# Mutating a minibinder against a Saccharomycetales kinase domain

The target is a protein kinase domain-containing protein from Saccharomycetales.

Target sequence: MSSRPAQLPQATAYTMDSVTDNHTGLSSPMVVKEYNEIGKGAFGTVVQAKLKFDSAPDTPDSWYGPFAIKRVPAQTEYKSRELETLRAVNHPNVIQLKYFFDKLDPRDNIVYQNLVMECLPSTLQIEIKNYRVHQLILPLSHIKVYSYQIARAMMYLHAQGICHRDIKPSNILIDPKTLVLKICDFGSAKKLEPNAPSVSYICSRFYRAPELIVGCQIYSTKIDIWGLGCVIAEMFLGRAIFQGEDPYLQLREISKLLGPPGKEFVYRSNPGYDGPTYSTKLFSSSIPTRFAKVFNNASTDAVDLLMHVLVYEPELRPTPRRIMCHQFFDDLKNREFRVRPRNRTDELSVEHLFRFSDYELQVLGSLTSHLQLY

Starting binder: DLLEELKNRIKEFKFLIREAIEVYEQIIEKIKKGKFNDELFELIRQFKEILEDIGLAYKQIIKLIKKILQ

The two are predicted to dock like this:
Amino acid sequence: MSSRPAQLPQATAYTMDSVTDNHTGLSSPMVVKEYNEIGKGAFGTVVQAKLKFDSAPDTPDSWYGPFAIKRVPAQTEYKSRELETLRAVNHPNVIQLKYFFDKLDPRDNIVYQNLVMECLPSTLQIEIKNYRVHQLILPLSHIKVYSYQIARAMMYLHAQGICHRDIKPSNILIDPKTLVLKICDFGSAKKLEPNAPSVSYICSRFYRAPELIVGCQIYSTKIDIWGLGCVIAEMFLGRAIFQGEDPYLQLREISKLLGPPGKEFVYRSNPGYDGPTYSTKLFSSSIPTRFAKVFNNASTDAVDLLMHVLVYEPELRPTPRRIMCHQFFDDLKNREFRVRPRNRTDELSVEHLFRFSDYELQVLGSLTSHLQLY
Amino acid sequence: DLLEELKNRIKEFKFLIREAIEVYEQIIEKIKKGKFNDELFELIRQFKEILEDIGLAYKQIIKLIKKILQ
Repeated sequence: MSSRPAQLPQATAYTMDSVTDNHTGLSSPMVVKEYNEIGKGAFGTVVQAKLKFDSAPDTPDSWYGPFAIKRVPAQTEYKSRELETLRAVNHPNVIQLKYFFDKLDPRDNIVYQNLVMECLPSTLQIEIKNYRVHQLILPLSHIKVYSYQIARAMMYLHAQGICHRDIKPSNILIDPKTLVLKICDFGSAKKLEPNAPSVSYICSRFYRAPELIVGCQIYSTKIDIWGLGCVIAEMFLGRAIFQGEDPYLQLREISKLLGPPGKEFVYRSNPGYDGPTYSTKLFSSSIPTRFAKVFNNASTDAVDLLMHVLVYEPELRPTPRRIMCHQFFDDLKNREFRVRPRNRTDELSVEHLFRFSDYELQVLGSLTSHLQLY
Repeated sequence: DLLEELKNRIKEFKFLIREAIEVYEQIIEKIKKGKFNDELFELIRQFKEILEDIGLAYKQIIKLIKKILQ
């Protein structure tokens, strides 16, 4: 971190007459102070910011934040799917929308929707890289705590029919000091309707489920479970497990572990598929042996979880609540379990991972008994 | 081995072109119905990505042909 002027030299401030508080639904005038551009995509930018009520004095105590503001072009004739989703979700492992407002950018004369969201200091992508540059991987306890929270967030989202459709380490925010994890970036999220088509070119390629690669348009929330499997695998490997530079190479990488996709899988995914074929050569080793070889630094429980998640058939991939109950997570239920954050000497309890809302208890149903602290 | 790779790259190229045509037709249908929504914008983004992948497949086909002719 640089000294004095680097924290503020890019700050810009402006006043908005009407900023809506997502929690209360009430609007008020606020001052927005933007600091750093955190990201830039095809459809908008993400900046770090603080907000202050216009009526409050300009002192450090009056400013709320830091927040992340995502700007996307506003669509005046229909509600944004992203905003609609963010307003509807409230879960400890899903990024929370705090405020929103529309603002005209005088440079291009386009109205932009500004989504003011929680800001966590890092991503899972950055954390994996931090360990990798020292030729290390995340501690097993961290992998368990992070993986459980992702599955818990998916349980919440999938129970409402919401598919994220872009699960990857850069869309997973973390606080390394507390090991809190939140899924972010709902720009691709959609409530999937039964038998309604959806675009197949979704998700980042390395994390794209095989049904999407072969062009399936009637898919389920199970594409997120594939993404979860890829993220967990990456935490153990320090790199993405399937790194295809194009769709052909992506499915070829998958086939090195799982074998070629079966004809029944391809047909059920896309009856009209006429793309590349893959070798039907007999493999010299079983799928369990290949998984154990790839994940030679992982326990038997971890390998078992990954084998159940990373399968071609979407219906055979477990639901999030079943994943949370997997034996890989059993020691998290021990009240004496402790996790040490990176660069700290003290240890943290994880008992809060098992404090479920009434809604979550309803979704878990009879599986609640498998998620009891001991 | 190079010839099998070339066959698969040509199959990929053909598949991607067919997908691009299908997406184009869906885009035109949405425009004709006046449905300017998230679904249309997703289709446009998909079309752009498919075109990029078509370009990559073409480059790989040319590269393989040059290797075979050497």

All structures and outcomes here are computed predictions, which real binding may not follow.

## 1. D53Q

The starting binder is the first reference, meaning the best design so far. Its D53 touches target P247, hydrogen-bonds to Y201 and forms a salt bridge with R205. What does neutral glutamine do here?

Result: The candidate scores far below the reference. Only the P247 contact survives, and binder E49 loses its bridge to target R208. Aspartate's charge or short reach probably matters.

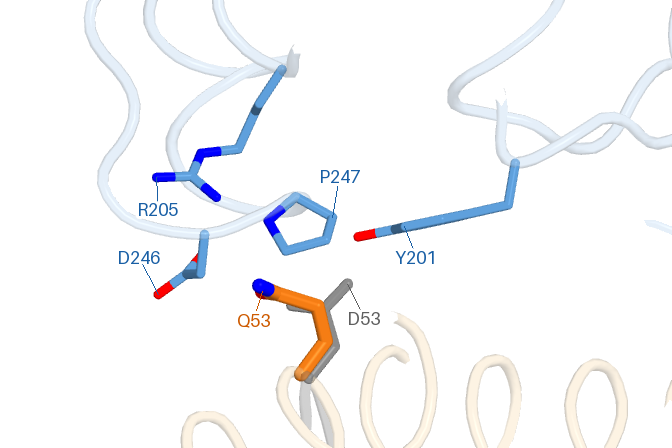
D53Q near target Y201, R205 and P247, with the old side chain gray, the new one orange and target residues blue. Only one of the repeated predictions is pictured each time, with dashes for its possible hydrogen bonds; the discussion ignores those that don't recur across predictions.

## 2. F41L

Binder F41 rests against target Q75. How does a smaller hydrophobic residue fare?

Result: It scores about level with the reference, which stays. Leucine touches target F43 instead, apparently an even trade.

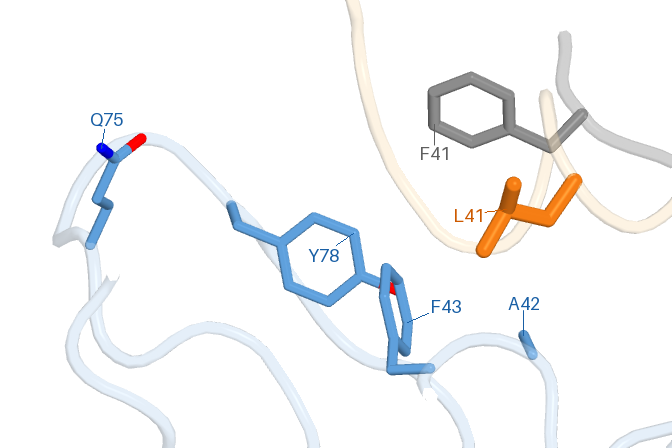
F41L beside target F43 and Q75.

## 3. K11Y/E39Q

Binder K11 lies against target G275 and P276, while E39 pairs with target R81. What follows from replacing both charges?

Result: The pair scores far below the reference. No reliable binding pose emerges, and neither mutation can be singled out.

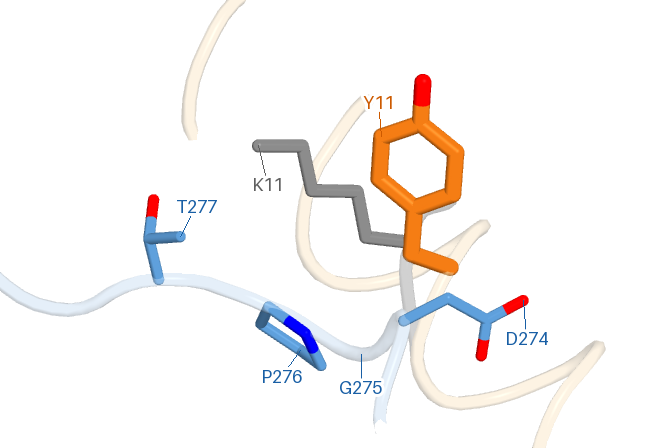
K11Y beside target G275 and P276.

## 4. D38Y/E42D/I50V

Binder D38 contacts target R81, E42 bridges to R81 and R165 and touches V199, and I50 meets Y201. How do these three mutations fare?

Result: Together they score far below the reference. Y38 and V50 keep their partners, but D42 only grazes the arginines and the E49 bridge disappears. Weaker charge pairing may be responsible, though no mutation is isolated.

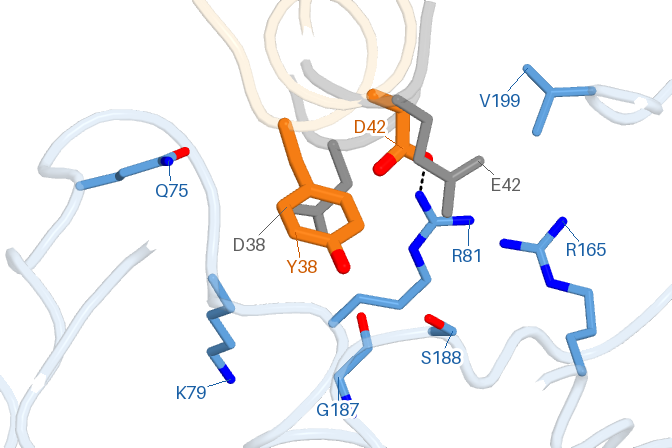
D38Y and E42D near target R81, R165 and V199.

## 5. N8D/F15I/L16Q

Binder N8 touches target Y248 and P276 and hydrogen-bonds to the T277 backbone. F15 covers target Y273 and G275, and L16 skims Y201. Where does this candidate land?

Result: It scores far below the reference. Q16 reaches target P247, but the T277 bond, the Y273 contact and the salt bridges of binder E5 and E49 vanish. Any of these losses could contribute.

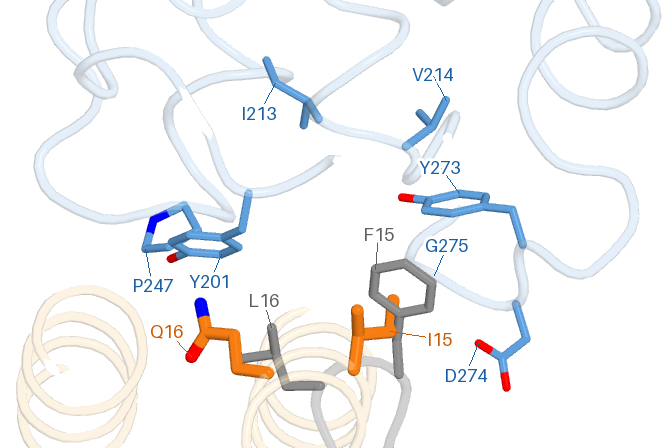
F15I and L16Q near target Y201, P247 and Y273.

## 6. D53Y

Binder D53 engages target Y201, R205 and P247. What happens with an aromatic ring there?

Result: Tyrosine scores far below the reference, with no dependable pose. Like glutamine, it is larger and uncharged, suggesting a preference for a small acid.

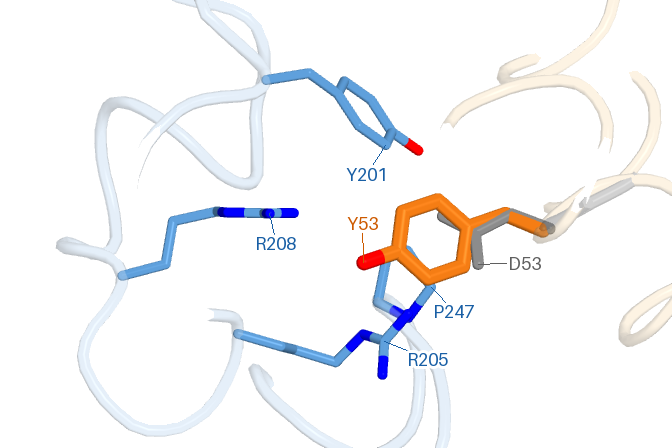
D53Y laid onto the earlier design's pose, near target Y201 and R205.

## 7. E19D/R45K/E49K

Binder E19 lightly touches target S200 and Y201, R45 leans on F43, and E49 contacts Y201 and pairs with R208. What is their combined effect?

Result: The trio scores below the reference. D19 and K45 make only faint contact, while K49 keeps Y201 but cannot pair with an arginine. That charge reversal is a plausible, unisolated cause.

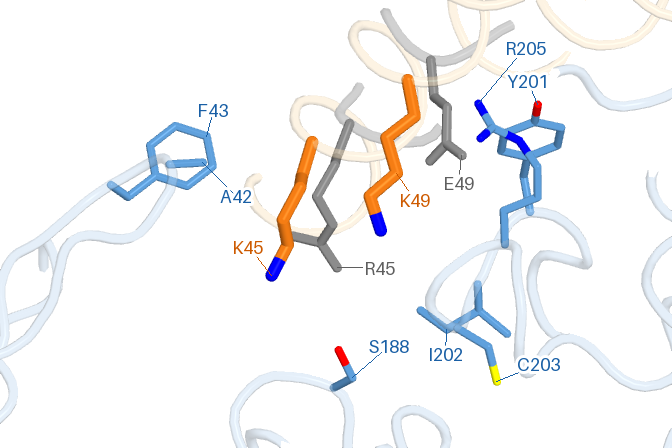
E49K and R45K near target F43 and Y201.

## 8. L16D

Binder L16 only brushes target Y201. Does an acid change anything?

Result: Aspartate scores below the reference. Its own contact is equally faint and explains little, but binder N8 and E12 lose hydrogen bonds to the target backbone, hinting at a shifted first helix.

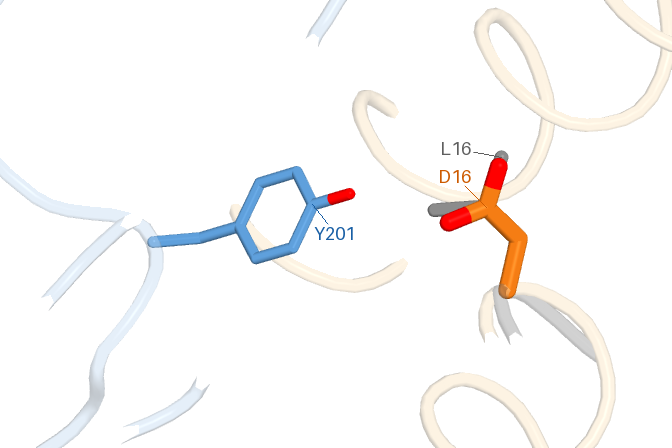
L16D beside target Y201.

## 9. F15I/R18M

Binder F15 sits on target Y273 and G275, and R18 pairs with D274. How do two aliphatic replacements compare?

Result: They score far below the reference and yield no trustworthy pose. Both candidates containing F15I fare poorly, though it never appears alone.

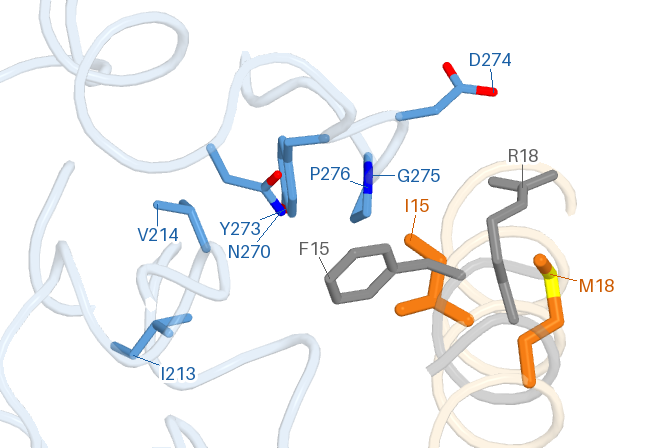
F15I and R18M near target Y273, D274 and G275.

## 10. R18G/Q46W/I50W

Binder R18 bridges to target D274, Q46 touches V199 and Y201, and I50 also touches Y201. What do a glycine and two tryptophans bring?

Result: This combination scores far below the reference, its pose uncertain. Crowding around Y201, the missing charge or a helix loosened by glycine could each contribute.

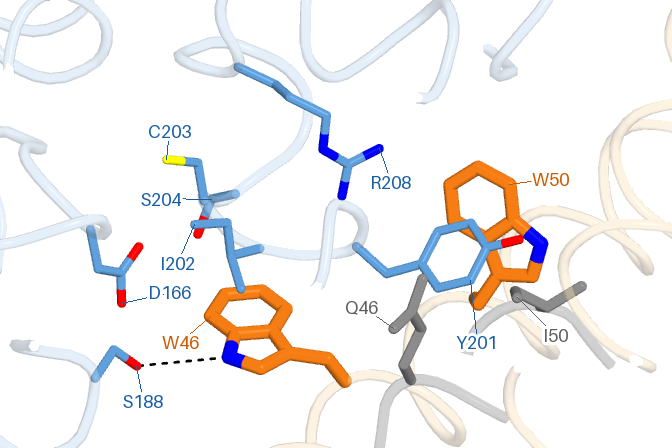
Q46W and I50W around target Y201.

## 11. N8G/L43Y

Binder N8 contacts target Y248, P276 and the T277 backbone, while L43 hardly reaches V199. What comes of shrinking one and enlarging the other?

Result: The candidate scores above the reference and replaces it. G8 makes little contact, but Y43 settles on target V199, binder F15 gains V214 and E12 gains P247. Binder E12 also leaves the like-charged target D246. These changes may outweigh lost backbone hydrogen bonds and the broken bridge from binder E5 to target R252. The mutations cannot be credited separately.

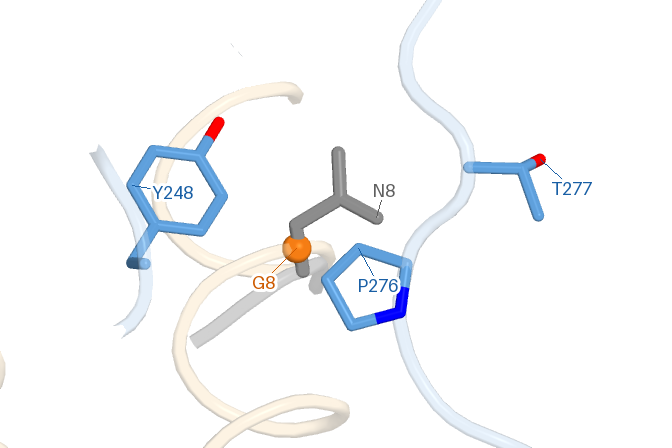
N8G beside target Y248, P276 and T277.

## 12. R9L

Binder R9 pairs with target D246 and lies against Y248. How does leucine compare?

Result: It scores far below the reference. Y248 contact remains, but the D246 bridge goes and binder E12 again sits near that acid. Although binder E5 regains its bridge, R9's charge appears important.

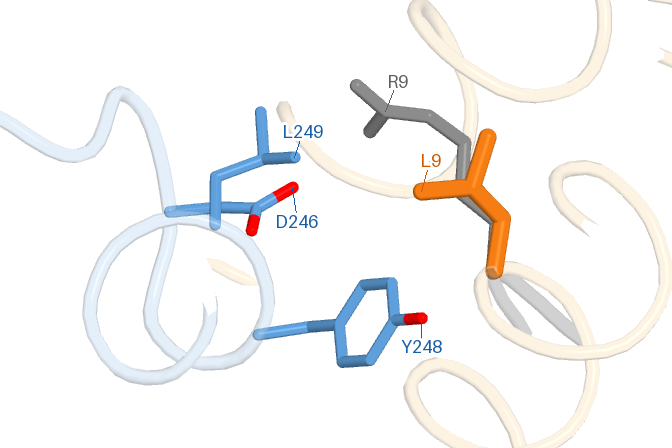
R9L near target D246 and Y248.

## 13. L16R

In the current reference, binder L16 rests on target Y201 and P247. What does a long, basic residue do?

Result: Arginine scores above the reference and is carried forward. It keeps P247 and hydrogen-bonds to the target I213 backbone, while binder E39 and E49 regain salt bridges. A long hydrogen-bond donor probably suits this spot, which aspartate cannot supply.

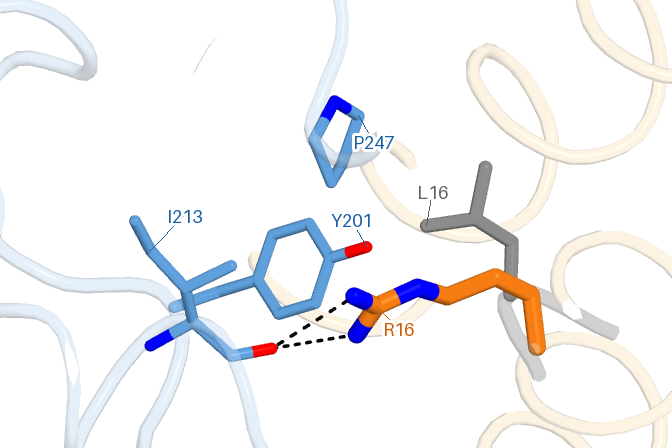
L16R among target Y201, I213 and P247.

## 14. E19H/E42D/L56K

Binder E19 now hydrogen-bonds to target S200, E42 engages R81, R165 and V199, and L56 grazes E245 and D246. How does this set fare?

Result: It scores above the reference and becomes the new one. H19 lies against target Y201, and D42 keeps both salt bridges, unlike in candidate 4. K56 touches target D246 and bonds to the E245 backbone, despite the nearby positive R205. Binder R16 and Q26 gain hydrogen bonds to target Y201 and Q217, respectively. The added contacts may explain the gain, but no single mutation earns the credit.

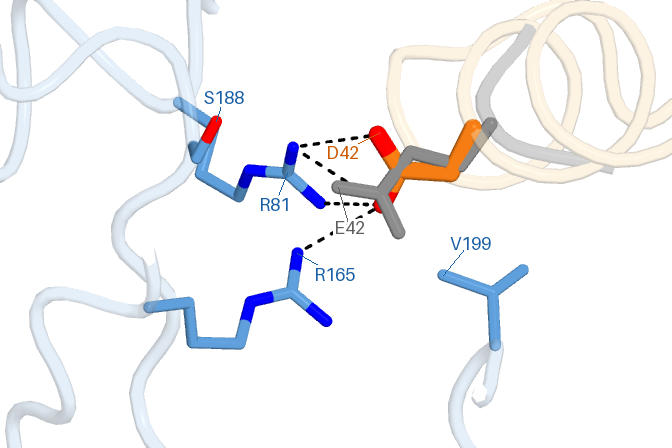
E42D near target R81, R165 and V199.

## 15. E12S

Binder E12 lies against target Y248 and P276. What does a short polar residue do?

Result: Serine scores below the reference. It keeps both contacts, but binder R16 loses its bond to target Y201 and K56 its bond to E245, suggesting an indirect effect.

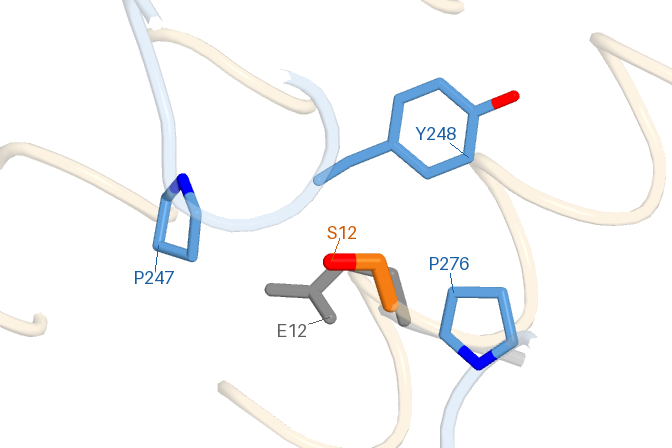
E12S beside target Y248 and P276.

## What the predictions favor

Candidate 14 is the best design overall. It carries N8G/L16R/E19H/E42D/L43Y/L56K and scores far above the start, with a confidently predicted interface.

Final binder: DLLEELKGRIKEFKFRIRHAIEVYEQIIEKIKKGKFNDELFDYIRQFKEILEDIGKAYKQIIKLIKKILQ

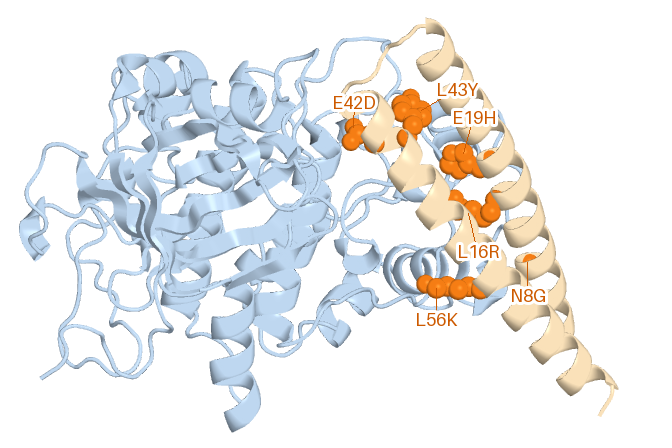
The final complex, with the target pale blue, the binder pale orange and side chains that differ from the start as orange spheres.

Single mutations give the clearest guidance. The predictions favor aspartate at binder position 53 beside target Y201, although its R205 bridge is absent from the final model. They also favor arginine at 9 opposite target D246, arginine at 16 reaching the I213 backbone, and glutamate over serine at 12. Position 41 accepts phenylalanine or leucine.

Combined mutations give more tentative support to acids at binder 39, 42 and 49, facing target R81, R165 and R208. The same holds for aromatics at 15 and 43 against target Y273 and V199, arginine at 18 opposite D274, histidine at 19 against Y201, and lysine at 56 near E245.

The predictions argue against larger neutral residues at binder 53, leucine at 9 and aspartate at 16. Less certainly, they discourage a positive charge at 49 and paired tryptophans at 46 and 50.